The target is a DUF5076 domain-containing protein from Alphaproteobacteria.

Target sequence: MAAFEPLEPPPSTATGGGTEILRGVVIEGALHISLRRAFDDPQAWGMVLADLTRHVARIYKTENNTPEDRTIERIRNLYDAEMDAPTDLGTTQMRS

Starting minibinder sequence: DDYLEITFRAKTPEEEDPSESPEIRARHLYRRELYRSLEEGGASFSLVEDEENGVALYLEPVR

A model of the two together, with the target as the first chain:
Amino acid sequence: MAAFEPLEPPPSTATGGGTEILRGVVIEGALHISLRRAFDDPQAWGMVLADLTRHVARIYKTENNTPEDRTIERIRNLYDAEMDAPTDLGTTQMRS
Amino acid sequence: DDYLEITFRAKTPEEEDPSESPEIRARHLYRRELYRSLEEGGASFSLVEDEENGVALYLEPVR
């Protein structure tokens, strides 16, 4: 069983600033997410998700030469399908 | 500080509703393989519709 190997924090956190809002790990066939409800306005999550989606597509362009607009289309299509008919609703627990 | 722990676990084939459409059943399979592949050091695959059957799953090499 492998030890947990977290990603390195962003370099700018070296000065002690910042708020961690999201960490995701797959363990034993499950996706585990730690989430801080950091934004008063839920629309902010839309901006975060859109930014992430565009940069994921850039990675696939850089590494695999896949057109960015094609990757974005595929991501959005699966996202819409899961929003319409989710295959797992998940569970949420408060932690401290 | 308080935070939320959110967990998703792919259904087993036995847990799936057999009345679900082929497309939804393919997304269950995709979720299972996605989580398994990350634990095993990764394999890339795509969920692609088959023109005849409406759904297919293809495994692509990891590079």

All structures and binding effects described here come from computation, and none has been measured.

Versus the starting design, the p.Asp1Tyr variant is predicted to be the stronger binder. Asp1, in the loop at the binder's N-terminus, forms a salt bridge with target Arg36. Tyr1 gives this up and rests against target Met94, while binder Asp2 gains contact with target Ser96 and binder Glu39 loses contact with target Val26. An aromatic ring against methionine may be worth more here than an ion pair at the end of a chain. This variant becomes the baseline.

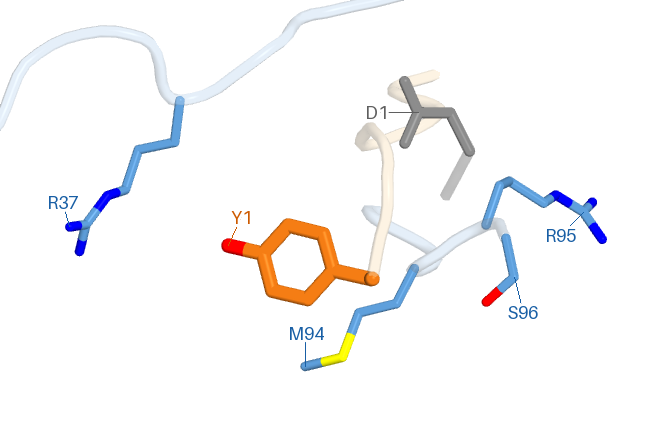
The p.Asp1Tyr site, with the old binder laid onto the new pose, shows the old side chain in gray, the new one in orange and target Arg37, Met94, Arg95 and Ser96 in blue. These views use one predicted model apiece and draw its polar contacts as dashes; a bond that most other predictions lack is treated as absent in the text.

In this binder, p.Arg27Asp + p.Leu38Glu + p.Ser46Gln is expected to reduce binding sharply. In the baseline, Arg27 on the binder's helix lies against target Leu78, Ala81 and Glu82, forms a salt bridge with Glu82 and hydrogen bonds to the backbone of Ala81 and Ala85. Binder Leu38 touches target Val26, and binder Ser46 hydrogen bonds to target Arg74. The variant cannot be placed reliably on the target. Acids facing target Glu82 and Val26 are plausible causes, but the step does not separate the changes, and all are dropped.

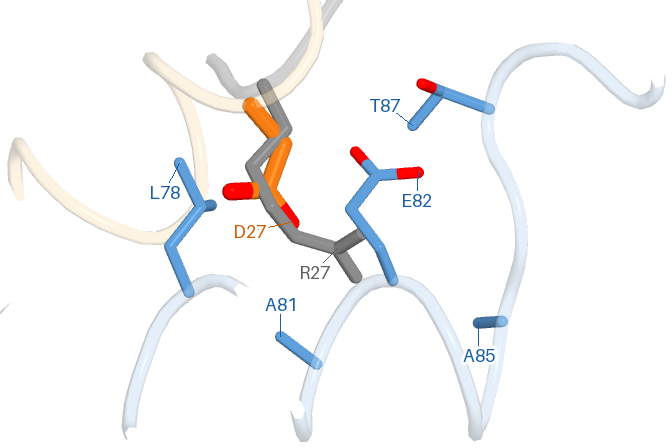
The p.Arg27Asp change is shown with target Leu78, Ala81, Glu82, Ala85 and Thr87.

Predicted binding to the target after p.Arg27Ile: reduced. Isoleucine touches target Thr87, but the arginine's contacts with the target helix and adjoining Ala85 are gone. A short, branched hydrocarbon can neither pair with target Glu82 nor donate hydrogen bonds to backbone carbonyls, which probably explains the loss. The baseline keeps Arg27.

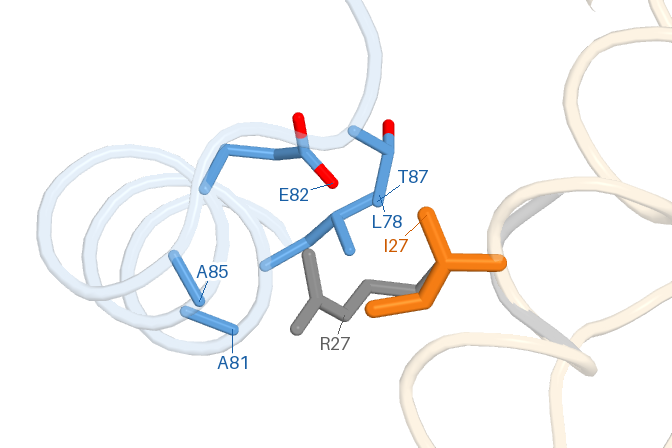
The p.Arg27Ile change appears beside target Leu78, Ala81, Glu82, Ala85 and Thr87.

Versus the baseline, the p.Glu5Thr + p.Glu16Val + p.Ala26Val variant is modelled as the stronger binder. Position 5, on the binder's first strand, keeps its backbone pairing with target Gln93. Threonine still touches target Arg95, with a hydrogen bond replacing the salt bridge, and binder Thr7 gains a hydrogen bond to target His32. Binder positions 16, in a loop, and 26, in the helix, have no lasting target contact before or after. Threonine's preference for strands could help, though no single change can take the credit. All three are carried forward.

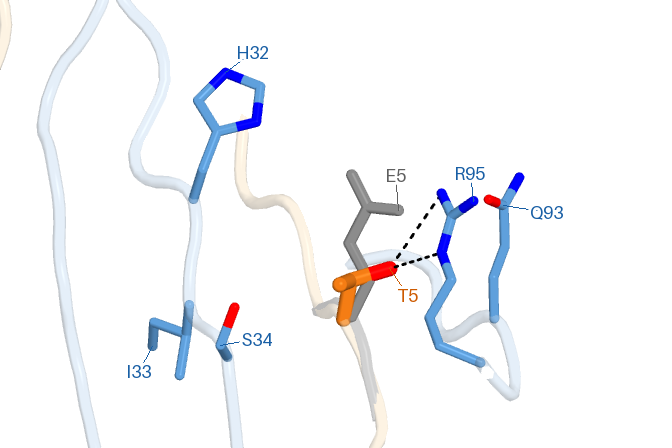
The p.Glu5Thr change is shown with target His32, Ile33, Ser34, Gln93 and Arg95.

In this binder, p.Tyr3Glu + p.Arg27His + p.Glu49His greatly reduces predicted binding. On the binder's first strand, Glu3 keeps the backbone pairing with target Arg95 and gains a salt bridge with target Arg36, but loses the tyrosine's packing against Ser34 and Arg95. Binder His27 retains only the contact with target Leu78. Position 49, on the second strand, gives up a faint contact with target Asn77. Losing Arg27 probably contributes, since replacing it alone is also unfavorable. The baseline stands.

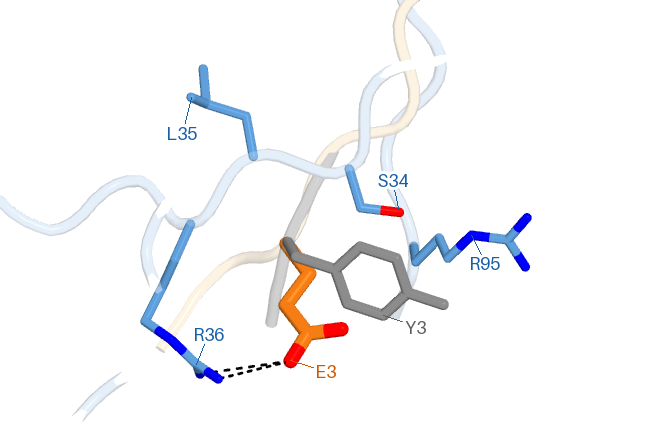
The p.Tyr3Glu change is drawn with target Ser34, Leu35, Arg36 and Arg95.

Computed binding to the target after p.Ala10Phe: reduced. Ala10, in the loop after the binder's first strand, only grazes target Gly29. Phe10 leans on target Asp88, which also gains polar contacts with binder Lys11 and His28. However, binder Phe8 loses its backbone pairing with target Leu31, binder Thr7 loses its hydrogen bond to target His32, and binder Ile6 shifts from target Leu35 to Ile33. The bulky ring seems to gain loop contacts at the expense of strand pairing, and Ala10 stays.

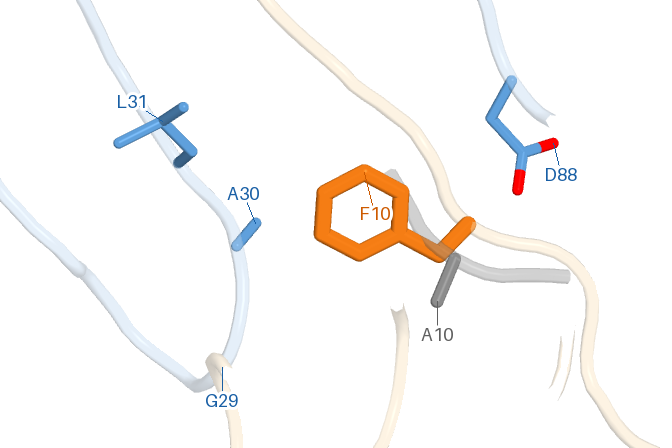
The p.Ala10Phe change is shown with target Gly29, Ala30, Leu31 and Asp88.

Versus the baseline, the p.Arg27Ser variant is predicted to be much the weaker binder. Serine only brushes target Glu82 and Thr87, and a new packing contact between binder Arg31 and target Thr87 does not compensate. Serine can donate a hydrogen bond, but it appears to lack the reach and charge that let arginine engage the end of the target helix. The change is discarded.

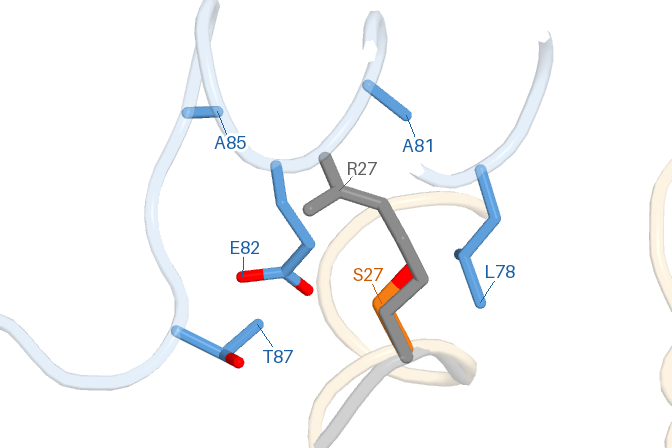
The p.Arg27Ser change appears with target Leu78, Ala81, Glu82, Ala85 and Thr87.

In this binder, p.Tyr35Asp + p.Glu39Phe is expected to weaken binding severely. Tyr35, on the binder's helix, normally covers target Val26, Gly29, Ala30 and Leu31. Glu39, in the following loop, touches target Ile27 and Glu28 and hydrogen bonds to the backbone of Glu28 and Gly29. The variant has no dependable bound structure, so its contacts are unknown. Placing a charge on a nonpolar patch could be costly, as could removing the hydrogen bonding group. Neither change is kept.

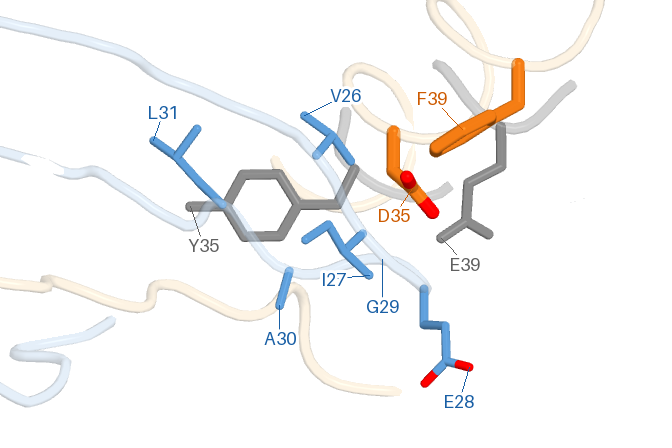
The p.Tyr35Asp + p.Glu39Phe changes are shown with the target stretch from Val26 to Leu31.

Predicted binding to the target after p.Tyr1Asp + p.His28Arg + p.Val48Phe: greatly reduced. Binder Asp1 loses target Met94 and only skims Arg36 and Arg37. Arg28, on the binder's helix, touches target Thr87 as histidine does, and position 48 has no steady target contact in either form. Binder Tyr3, Ile6 and Phe8 lose contact with target Ser34, Leu35 and Ile33 respectively, suggesting a looser first strand. Removing Tyr1 is a likely contributor, although this step does not isolate it. The baseline is unchanged.

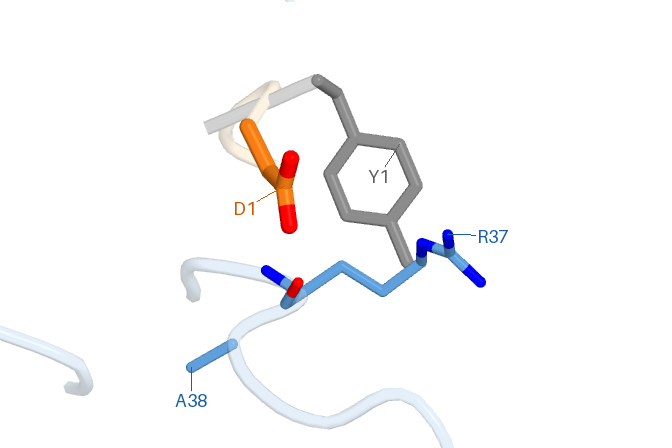
The p.Tyr1Asp change is shown with target Arg37 and Ala38, the old binder laid onto the new pose.

Versus the baseline, the p.Tyr1Trp + p.Leu4Ile variant is computed to be the weaker binder. Binder Trp1 keeps the contact with target Met94 and adds Arg37. Binder Ile4 preserves the backbone pairing with target Leu35 and the contacts with Thr92 and Met94. It also presses against target Leu35, while binder Ile6 moves from that residue to Ile33. These contacts do not readily explain the decline, and both changes are dropped.

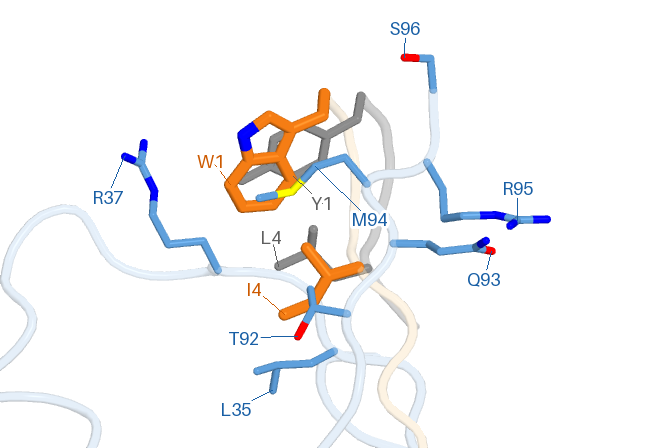
The p.Tyr1Trp + p.Leu4Ile changes appear with target Leu35, Arg37 and Thr92 through Ser96.

In this binder, p.Tyr1Asp + p.Tyr30Phe lowers modelled binding by a wide margin. Phe30, on the binder's helix, meets target Leu78 just as tyrosine does. Binder Asp1 leaves target Met94 and hardly reaches Arg95. Nearby, binder Asp2 loses its backbone pairing with target Arg95 and its contact with Ser96, and binder Tyr3 loses target Ser34. Losses clustered at the N-terminus point toward position 1, without ruling out a cost at position 30. The baseline keeps both tyrosines.

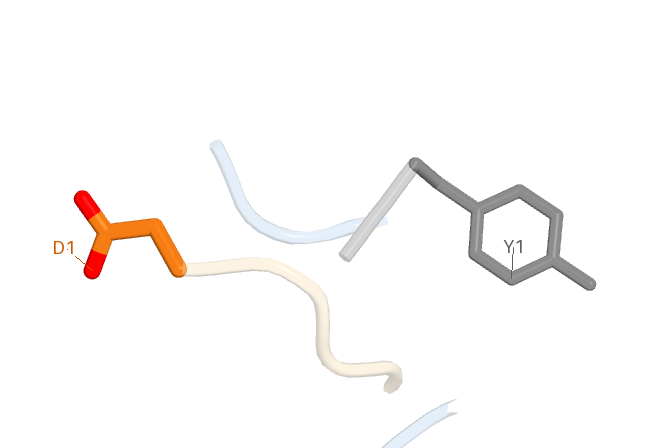
The p.Tyr1Asp change is shown with the old binder laid onto the new pose and no target residue near enough to draw.

Predicted binding to the target after p.Glu20Leu + p.Tyr58Lys: improved. Binder position 20 is in a loop and position 58 is on the third strand, and neither holds a steady target contact before or after. Binder Asp2 loses contact with target Ser96, so the interface does not explain the gain. An effect on the binder's own fold is possible. Both changes enter the baseline.

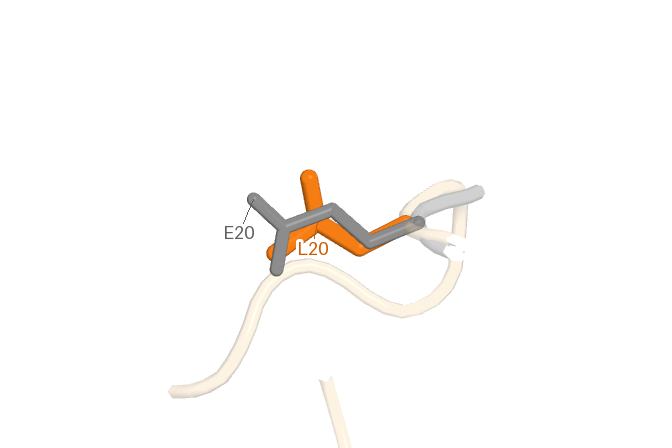
The p.Glu20Leu change is shown with no target residue close enough to draw.

Versus the baseline, the p.Tyr1Asp variant is expected to be a far weaker binder. Here the reversion acts alone. The contact with target Met94 disappears, leaving only glancing contacts with target Arg36, Arg95 and Ser96. Binder Asp2 also loses its salt bridge with target Arg36, and binder Thr5 its hydrogen bond to target Arg95. This suggests that Tyr1 helps hold the neighboring strand in position, and it is retained.

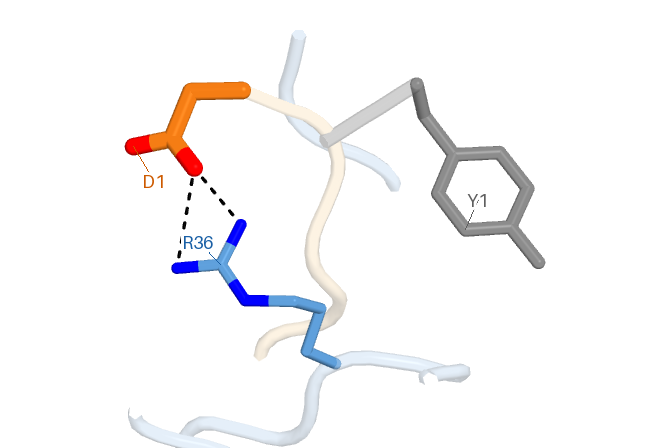
The p.Tyr1Asp change is drawn with target Arg36, the old binder laid onto the new pose.

In this binder, p.Tyr1Asp + p.His28Arg + p.Leu47Pro is predicted to reduce binding heavily. In the baseline, binder Tyr1 meets target Met94, binder His28 meets target Thr87, and Leu47 on the second strand lightly touches target Arg74 and Leu78. No trustworthy arrangement emerges for the variant complex. Asp1 is already very unfavorable alone, and proline, which lacks a backbone amide hydrogen, may also disturb the second strand. None of the changes is carried forward.

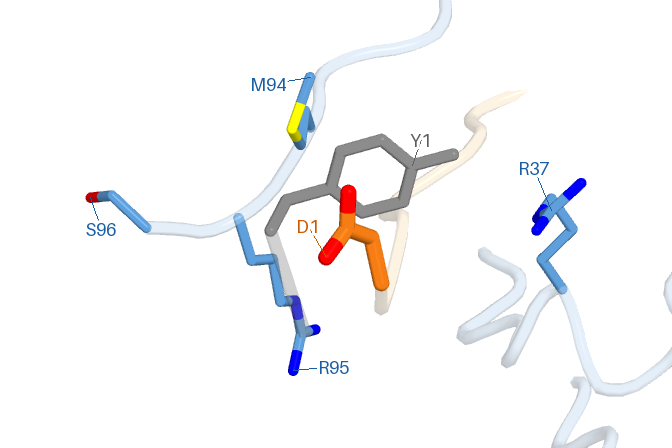
The p.Tyr1Asp change appears with target Arg37, Met94, Arg95 and Ser96.

Modelled binding to the target after p.Thr5Tyr: improved. Binder Tyr5 keeps the backbone pairing with target Gln93 and still lies against Arg95. It gives up the hydrogen bond to Arg95, but now both contacts and hydrogen bonds to target His32. Binder Thr7 switches its side-chain hydrogen bond from target His32 to Thr91, and binder Asp2 and Ile6 gain contacts with target Ser96 and Thr92 respectively. The longer aromatic side chain probably helps by spanning the target strands on either side. Tyr5 joins the baseline.

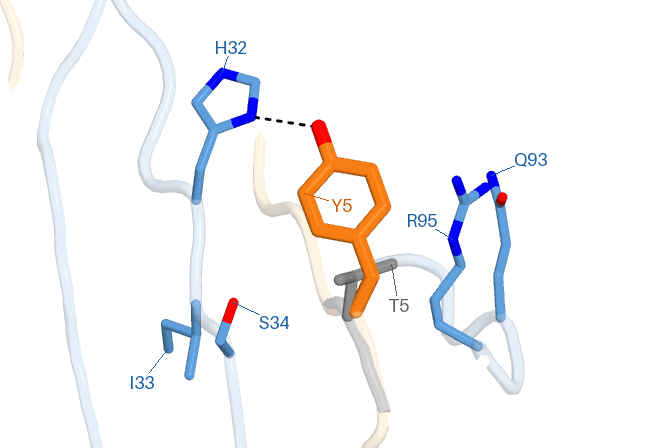
The p.Thr5Tyr change is shown with target His32, Ile33, Ser34, Gln93 and Arg95.

Versus the baseline, the p.Asp2Glu variant is predicted to bind much more weakly. At the start of the binder's first strand, Glu2 keeps the backbone pairing with target Arg95 but loses the salt bridge with Arg36 and the contact with Ser96. Gains elsewhere, including a salt bridge from binder Glu49 to target Arg70, do not make up for it. Since the charge is the same, the extra methylene probably puts the carboxylate out of position. Asp2 stays.

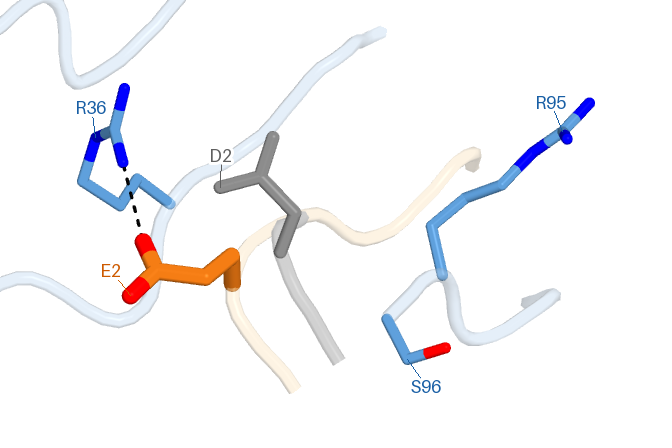
The p.Asp2Glu change is drawn with target Arg36, Arg95 and Ser96.

In this binder, p.Tyr1Gln sharply reduces computed binding. Glutamine leaves target Met94 and only grazes Arg95 and Ser96. Binder Asp2 loses its hold on target Arg36, Arg95 and Ser96, although binder Glu39 regains contact with target Val26. Because a neutral polar residue fares poorly as aspartate does, the missing ring is a likelier cause than negative charge alone. The baseline keeps Tyr1.

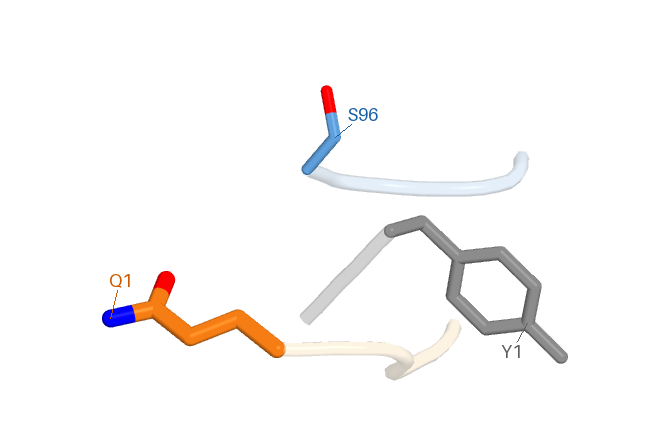
The p.Tyr1Gln change is shown with target Ser96, the old binder laid onto the new pose.

Predicted binding to the target after p.Phe8Tyr: greatly reduced. At the end of the binder's first strand, Tyr8 keeps the backbone pairing with target Leu31 and the contacts with Leu31, Ile33, Leu89 and Gly90, and adds Asp88. Binder Ile6 loses contact with target Thr92. Such small differences hardly account for so large a drop. One possibility is that the hydroxyl sheds water in a mostly nonpolar site without finding a hydrogen bond partner. Phe8 is retained.

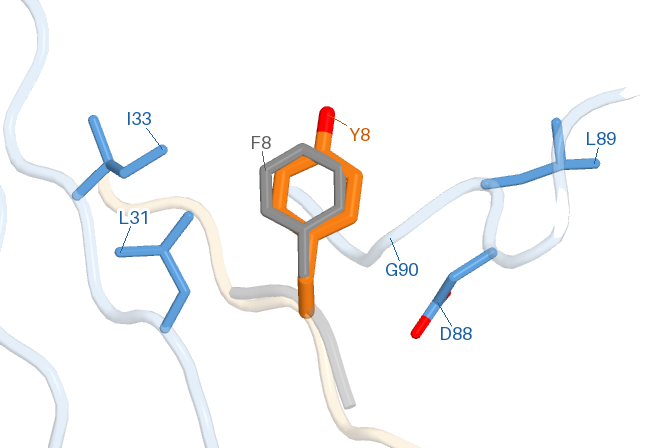
The p.Phe8Tyr change appears with target Leu31, Ile33, Asp88, Leu89 and Gly90.

The best design overall is the baseline reached with p.Thr5Tyr. Relative to the start it carries p.Asp1Tyr + p.Glu5Tyr + p.Glu16Val + p.Glu20Leu + p.Ala26Val + p.Tyr58Lys. It is predicted to bind far better than the starting design, and its interface is modelled with confidence.

Final sequence: YDYLYITFRAKTPEEVDPSLSPEIRVRHLYRRELYRSLEEGGASFSLVEDEENGVALKLEPVR

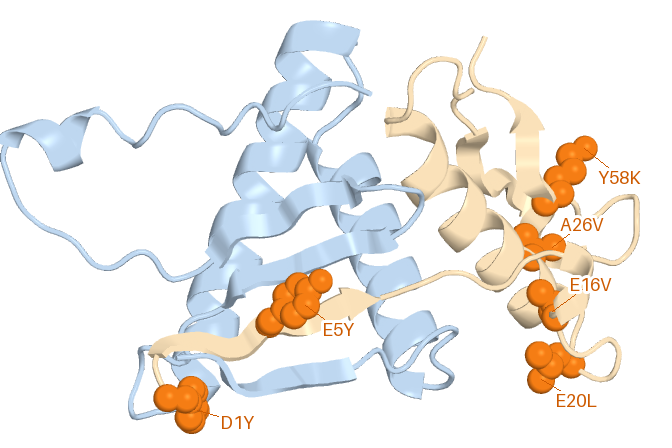
The whole final complex is shown with the target in pale blue, the binder in pale orange and the side chains that differ from the start as orange spheres.

The predictions favor a binder whose first strand pairs through its backbone with two target strands, Leu31 to Leu35 and Thr91 to Arg95. Among the residues tried, they prefer tyrosine at binder position 1 against target Met94, aspartate at 2 for target Arg36, tyrosine at 5 across target His32 and Arg95, and phenylalanine at 8 among target Leu31, Ile33 and Leu89. Binder Tyr3, Leu4 and Ile6 supply further packing, though none is changed alone.

On the binder's helix, the predictions favor arginine at 27, whose length, charge and hydrogen bond donors suit target Glu82 and the nearby backbone. Binder Arg31 also pairs with target Glu82 but is never varied. Binder Tyr35 and Leu38 cover the nonpolar surface around target Val26 and Leu31, and binder Glu39 bonds to the backbone of target Gly29, though support for these comes only from combined changes.

The predictions argue against aspartate or glutamine at binder position 1, shorter side chains at 27, a bulky ring at 10 and, less certainly, acids at 35 or 38. Even the conservative changes p.Asp2Glu and p.Phe8Tyr carry a large predicted cost, so these positions appear to need a close fit in both shape and polarity.